Our target was an XRE family transcriptional regulator from Pseudomonadota. The site lay where a helical stretch met a strand, and the binder was a nanobody.

Target sequence: MRMRSELMMSLDDLIKKKAWTQAEAARHLGITQPRVSELVNGKIQLFSLDQLMTLLARAGYRVEMKVKKIRAQKRAA

Starting nanobody: QVQLQESGGGLVQAGGSLRLSCAASGSVSSRDIMGWYRQAPGKQREFVAISRVVVTIYAGSVKGRFTISRDNAKNTVYLQMNSLEPEDTAVYYCNVSGRNNNYWGQGTQVTVSA

In silico complex, binder last:
């Protein structure tokens, strides 16, 4: 939950900083406009960690996560 | 109110390194997003890097060359820029963003000569 929340808040912040409409965000993220609406409205339960990582990668971003006691679980999200 | 003071910009040759600092005066939560954006002449401001509690995100164009770090005790965010290229020339802006706030610094110029 914490990792997904961090990624969703960060992605929402990036969308806002770009001043993208939902249609523009959908195009850049490679998803539908309804899916963008779910993202910006914080419907975290509808997104997996893997899906959020994939969205960031499609937008051309690189994500690093800090895991204090366990290695990052990129393939086990 | 939060005021942001960037430092560390300057002129450097291609292949060189610079370290930017941004000190926040005022109340900044460890849960706030701190980050760097840049604006080259004639271009829109573009994302460089952000850091929150456990997540760090970089623009693909700076992948592996730039490293963001943060010292919450000093309310300061850093950007270590290595292997600088002329295309990195821009004014670099510090940003602090939270639930109800969004603060920008005045920017620091970074110029990379060929």
């Amino acid at each position: 939950m914490r990792m997904r929340s961090e990624l969703m808040m960060s992605l929402d912040d990036l969308i806002k900083k770009k001043a993208w409409t939902q249609a523009e965000a959908a195009r850049h993220l490679g998803i539908t406009q309804p899916r963008v609406s779910e993202l910006v409205n914080g419907k975290i339960q509808l997104f997996s960690l893997d899906q959020l990582m994939t969205l960031l990668a499609r937008a051309g971003y690189r994500v690093e996560m800090k895991v204090k006691k366990i290695r990052a679980q990129k393939r086990a999200a | 109110q939060v005021q942001l003071q960037e430092s560390g910009g300057g002129l450097v040759q291609a292949g060189g390194s610079l370290r930017l600092s941004c000190a926040a005066s005022g109340s900044v939560s460890s849960r706030d997003i701190m980050g760097w954006y840049r604006q080259a002449p004639g271009k829109q401001r573009e994302f460089v890097a952000i850091s929150r509690v456990v997540v760090t995100i970089y623009a693909g164009s700076v992948k592996g060359r730039f490293t963001i770090s943060r010292d919450n005790a000093k309310n300061t965010v850093y950007l270590q820029m290595n292997s600088l290229e002329p295309e990195d020339t821009a004014v670099y802006y510090c940003n602090v963003s939270g639930r109800n706030n969004n603060y920008w610094g005045q920017g620091t110029q970074v110029t990379v000569s060929a």

Every structure and binding effect described here came from prediction rather than measurement. Numbering runs sequentially along each chain, not by an antibody scheme.

At the start, the nanobody's CDR2 loop paired backbone to backbone with the target's Arg62, Glu64 and Lys66, while also touching Glu6 on the helix. CDR3 hydrogen-bonded to the target's Asp13 and Lys17. Each round altered the nanobody's current lead, the best design so far.

## Round 1: position 54

With valine 54 to phenylalanine in CDR2, binding was expected to persist essentially unchanged. The ring kept valine's contacts with the target's Met3, Glu6 and Lys66 and also reached Arg2, to no evident benefit. The starting design stayed.

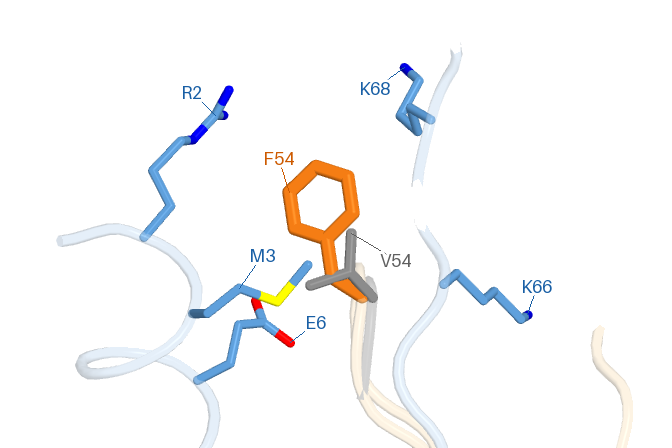
Valine 54 to phenylalanine near target Arg2, Met3 and Glu6, with the old side chain gray, the new one orange and target residues blue. Dashes in these pictures mark polar contacts in a single prediction; the discussion ignores those that don't recur across predictions.

## Round 2: position 55

The valine 55 to phenylalanine mutant was predicted to bind far more strongly and became the current lead. Valine had touched the target's Glu6 and Leu7; the ring also reached Met3, Val63 and Met65, probably filling a hydrophobic pocket between helix and strand. Binder Ser51, Arg52 and Thr56 gained contacts with target Lys66, although Arg52 lost its salt bridge to Glu6.

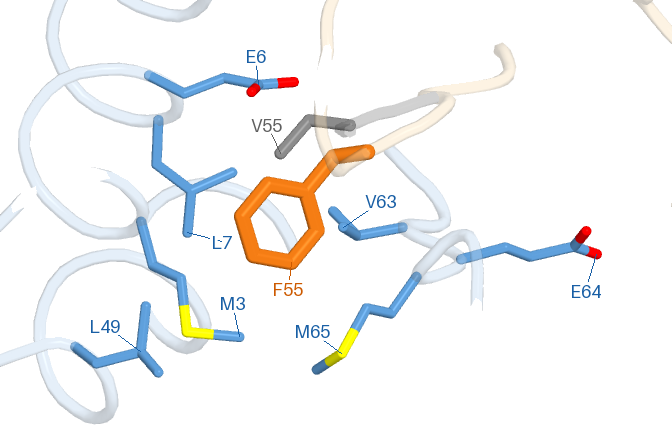
Valine 55 to phenylalanine among target Met3, Leu7, Val63 and Met65.

## Round 3: positions 51 and 52

Serine 51 to tryptophan with arginine 52 to asparagine was predicted to weaken binding greatly. Both original residues had hydrogen-bonded to target Lys66. Tryptophan may have been too bulky, but no reliable complex emerged to show it.

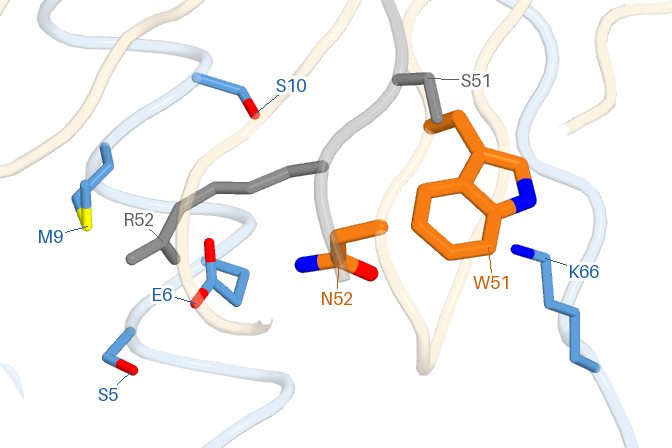
Serine 51 to tryptophan and arginine 52 to asparagine, with target Glu6, Met9 and Lys66.

## Round 4: positions 51, 53 and 54

Together, serine 51 to arginine, valine 53 to tyrosine and valine 54 to isoleucine were predicted to be highly detrimental. The original residues had hydrogen-bonded to target Glu6 and Lys66. The variant could not be placed with confidence, leaving the cause open.

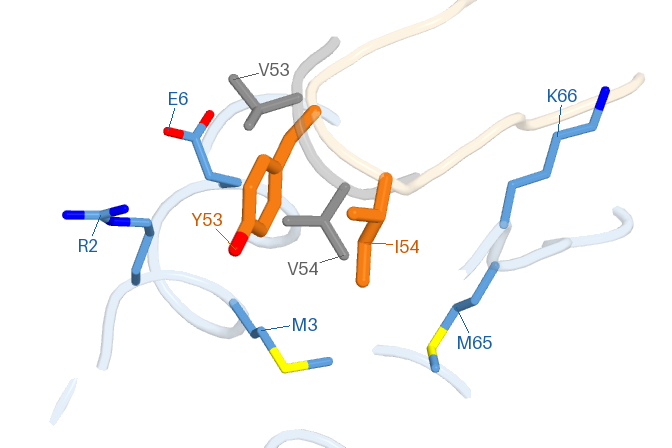
Valine 53 to tyrosine and valine 54 to isoleucine, with target Met3, Glu6 and Lys66.

## Round 5: positions 54 and 57

Against the current lead, valine 54 to isoleucine with isoleucine 57 to leucine ranked far lower for predicted binding. Leu57 still met the target's Leu56, Tyr61 and Val63, but binder residues 53 to 55 lost their backbone hydrogen bonds to Glu6. These conservative changes apparently shifted the loop.

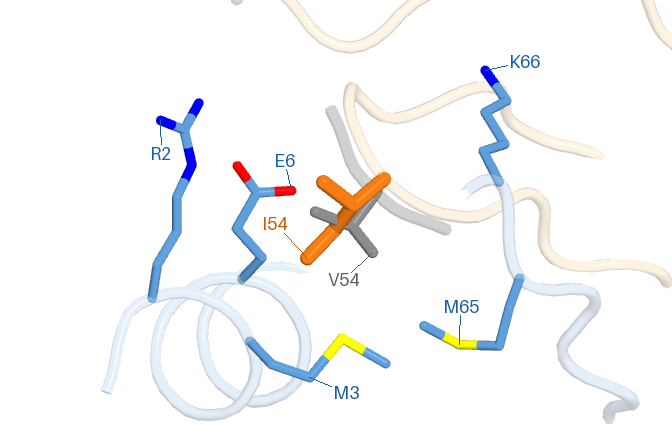
Valine 54 to isoleucine beside target Met3, Glu6 and Lys66.

## Round 6: positions 50 and 52

With isoleucine 50 to valine and arginine 52 to tyrosine, binding was expected to weaken sharply. The old side chains had rested against the target's helix, Ile50 at Leu14 and Arg52 at Glu6 and Met9. The model gave no dependable arrangement for their replacements.

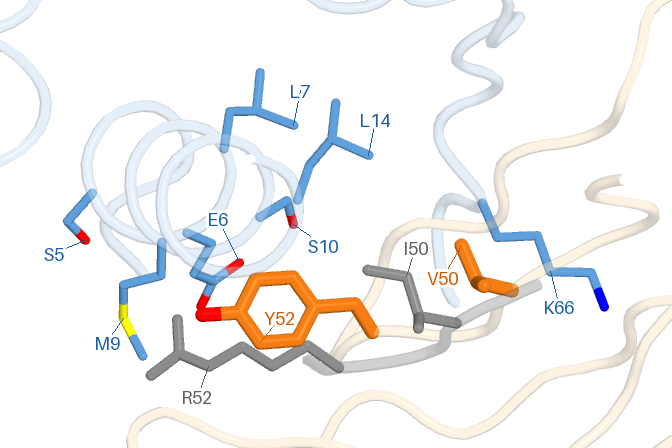
Isoleucine 50 to valine and arginine 52 to tyrosine, with target Glu6, Met9 and Leu14.

## Round 7: positions 54 and 56

The mutant combining valine 54 to phenylalanine and threonine 56 to lysine was predicted to bind more strongly and became the current lead. Phe54 added contacts with the target's Arg2, Lys69 and Gln73, while Lys56 kept threonine's backbone bond to Glu64 and contact with Lys66. Phe54 alone had been neutral before Phe55 arrived, so neither change could take sole credit.

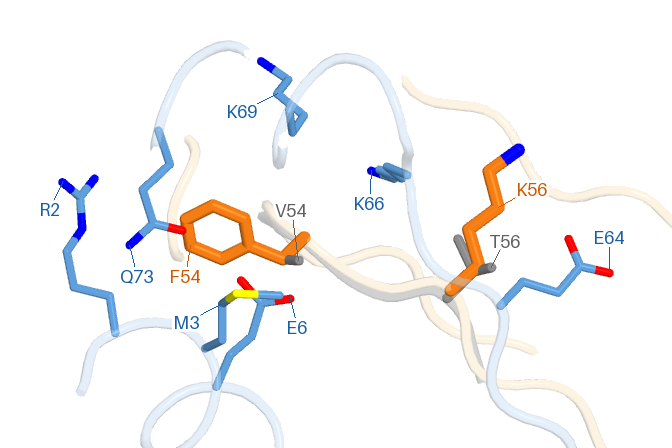
Valine 54 to phenylalanine and threonine 56 to lysine, with target Arg2, Glu64, Lys69 and Gln73.

## Round 8: position 56

Lysine 56 to tyrosine was predicted to weaken binding greatly. Local contacts with target Glu64 and Lys66 survived, but binder Ile33, Phe47 and Ile57 lost touch with target Asp13, Leu14 and Leu56, respectively. In this background, the ring may have shifted how the nanobody sat.

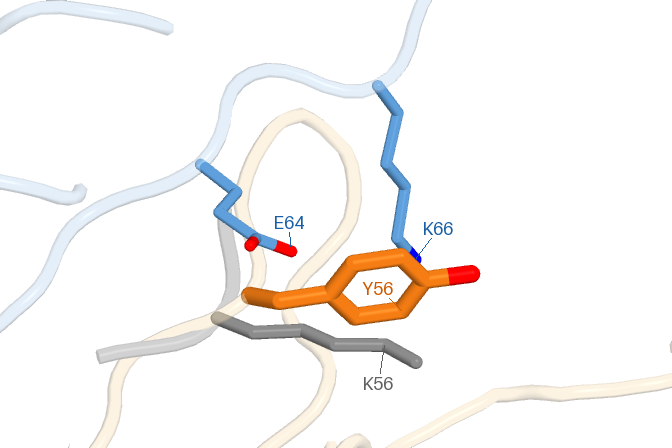
Lysine 56 to tyrosine beside target Glu64 and Lys66.

## Round 9: position 55

Phenylalanine 55 to isoleucine was predicted to be very damaging. Isoleucine still touched the target's Glu6, Leu7 and Val63, but fell short of Met3, Leu49 and Met65, which the ring had reached in the current lead. Hydrophobicity without that reach seemed insufficient.

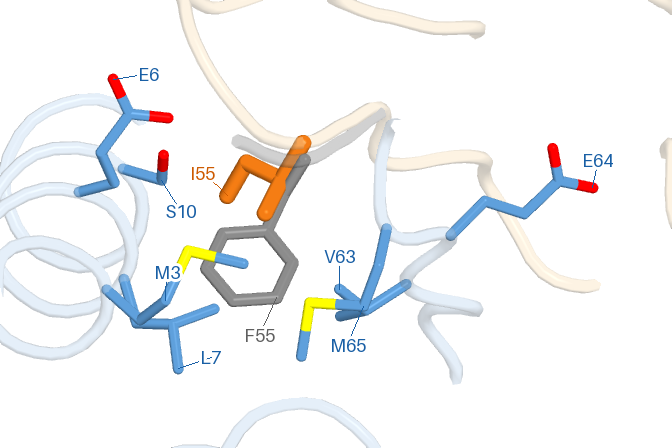
Phenylalanine 55 to isoleucine among target Met3, Leu7, Val63 and Met65.

## Round 10: positions 55 and 58

The variant with phenylalanine 55 to methionine and tyrosine 58 to leucine ranked far lower for predicted binding. Met55 kept most pocket contacts but lost target Leu49 and the backbone bond to Glu6. Leu58 preserved tyrosine's contacts, while binder Ser97 lost its bond to target Asp13. A flexible chain may have replaced the ring poorly, though it was not tested alone.

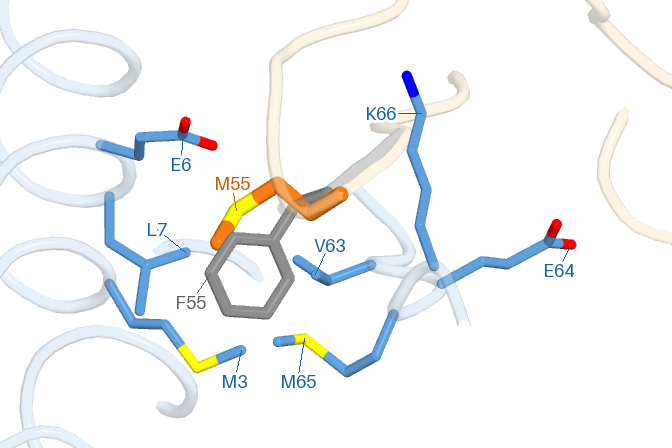
Phenylalanine 55 to methionine among target Met3, Glu6, Leu7 and Met65.

## Round 11: position 53

With valine 53 to serine, binding was expected to weaken. Both residues made the same backbone hydrogen bond to target Glu6, so the contacts did not explain the drop. Valine's branched side chain perhaps steadied the loop.

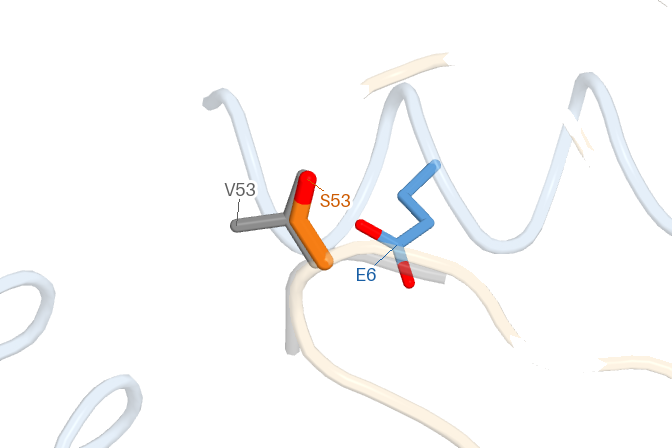
Valine 53 to serine beside target Glu6.

## Round 12: positions 54, 59 and 99

The mutant carrying phenylalanine 54 to asparagine, alanine 59 to histidine and arginine 99 to lysine was predicted to bind far more weakly. Asn54 gained a hydrogen bond to target Glu6 but lost Arg2, Lys69 and Gln73, and binder Phe55 lost its backbone bond to Glu6. Positions 59 and 99 hardly met the target, which pointed tentatively to position 54.

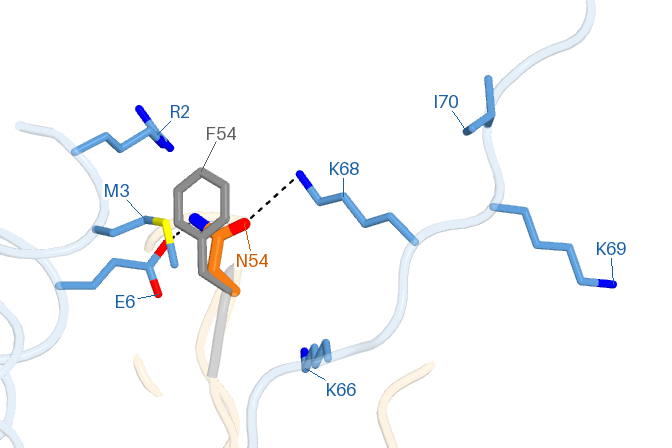
Phenylalanine 54 to asparagine near target Arg2, Glu6 and Lys69.

## Round 13: positions 55, 56 and 57

Phenylalanine 55 to isoleucine, lysine 56 to valine and isoleucine 57 to threonine were together predicted to weaken binding severely. No trustworthy complex formed. Ile55 had already fared badly alone, and polar threonine probably suited the target's Leu56 and Tyr61 less than isoleucine had.

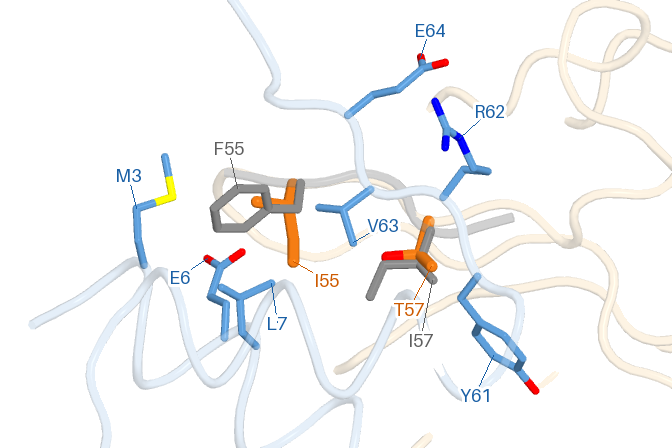
Phenylalanine 55 to isoleucine and isoleucine 57 to threonine, with target Leu7, Tyr61 and Val63.

## Round 14: position 52

Arginine 52 to isoleucine was predicted to be roughly neutral and was not kept. Arginine's hydrogen bonds to target Ser10 and the Glu6 backbone disappeared, while packing against Glu6 and the backbone bond to Lys66 remained. Binder Ile33 gained target Met9. The positive charge appeared dispensable.

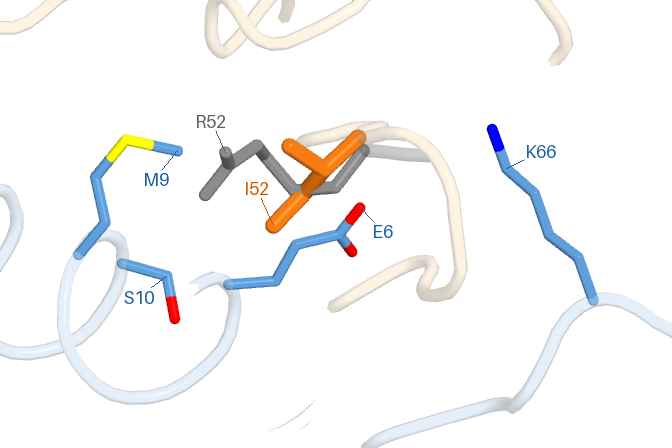
Arginine 52 to isoleucine near target Glu6, Met9 and Ser10.

## Round 15: positions 53 and 59

Valine 53 to arginine with alanine 59 to lysine ranked below the current lead for predicted binding. Arg53 kept the backbone bond to target Glu6 but brought its charge near Arg2, a possible repulsion. Lys59 remained peripheral, and binder Ser97 lost its bond to target Asp13.

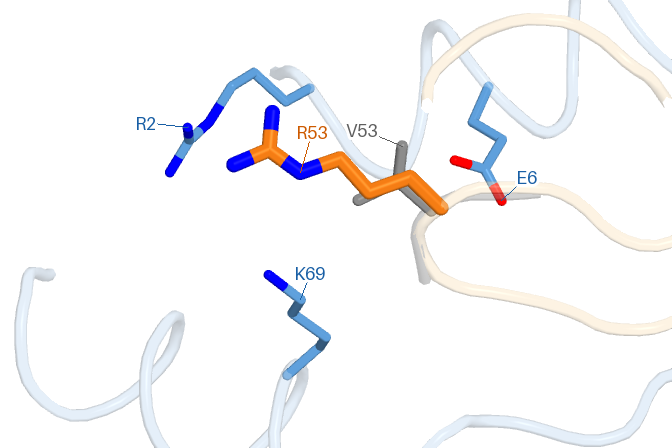
Valine 53 to arginine near target Arg2, Glu6 and Lys69.

## Round 16: position 52

With arginine 52 to histidine, binding was expected to weaken greatly. Histidine hydrogen-bonded to target Glu6, but the backbone bond to Lys66 vanished, as did those from binder Val53 and Phe54 to Glu6. The ring seemed to displace the loop, and new contacts with target Ser10 and Leu14 did not compensate.

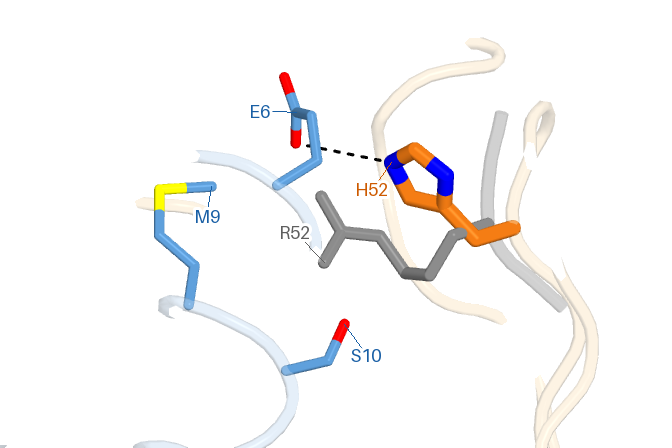
Arginine 52 to histidine near target Glu6, Met9 and Ser10.

## Round 17: positions 56 and 58

The mutant with lysine 56 to isoleucine and tyrosine 58 to phenylalanine was predicted to bind about as well as the current lead, which stayed. Backbone pairing and packing along the target's Arg62, Glu64 and Lys66 were unchanged, suggesting that neither lysine's charge nor tyrosine's hydroxyl was essential.

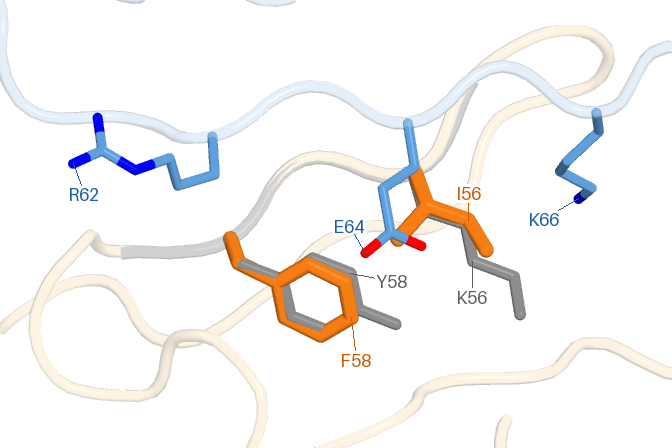
Lysine 56 to isoleucine and tyrosine 58 to phenylalanine, with target Arg62, Glu64 and Lys66.

## Round 18: positions 52, 56 and 102

Arginine 52 to glycine, lysine 56 to tyrosine and asparagine 102 to aspartate were together predicted to strengthen binding, and were kept. Gly52 retained only the backbone bond to target Lys66, and Tyr56 added packing against Glu64. In CDR3, Asp102 turned a glancing contact with target Lys17 into a salt bridge, despite lying near the like-charged Asp13. Tyr56 alone had fared badly, so its effect apparently depended on one or both companions.

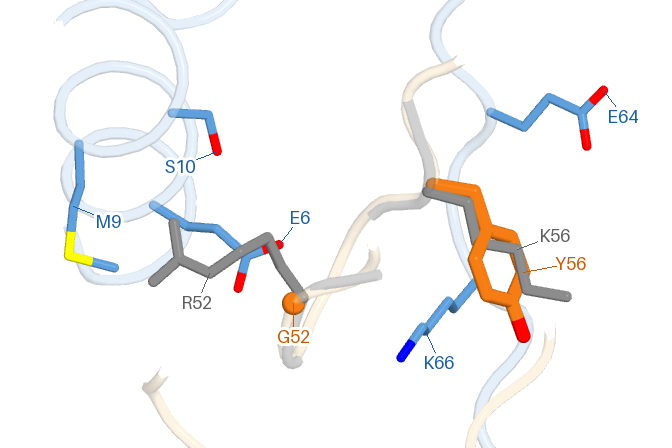
Arginine 52 to glycine and lysine 56 to tyrosine, with target Glu6, Glu64 and Lys66.

## What the predictions favored

That variant was the best overall, with Gly52, Phe54, Phe55, Tyr56 and Asp102. Its interface was confidently modelled, and its predicted binding far exceeded the start's.

Final nanobody: QVQLQESGGGLVQAGGSLRLSCAASGSVSSRDIMGWYRQAPGKQREFVAISGVFFYIYAGSVKGRFTISRDNAKNTVYLQMNSLEPEDTAVYYCNVSGRNNDYWGQGTQVTVSA

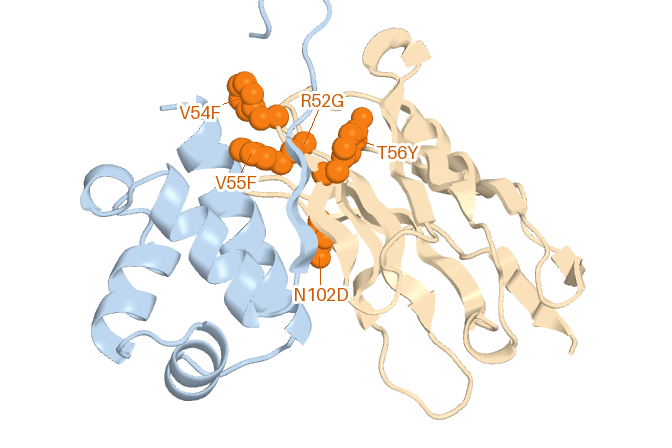
The final complex, with the target pale blue, the binder pale orange and side chains differing from the start as orange spheres.

Above all, the predictions favored phenylalanine at binder position 55, filling the pocket formed by target Met3, Leu7, Leu49, Val63 and Met65. Around it, they favored intact CDR2 backbone bonds to the target's Glu6 and strand, valine at 53, and isoleucine at 57 against the target's Leu56 and Tyr61. Binder Phe54, Gly52, Tyr56 and the Asp102 salt bridge to target Lys17 were favored only in combinations.

The predictions argued against smaller side chains at binder position 55, serine or arginine at 53, histidine at 52, and tyrosine at 56 without its companions. They gave no advantage to a new hydrogen bond to target Glu6 when it came at the cost of the loop's backbone bonds.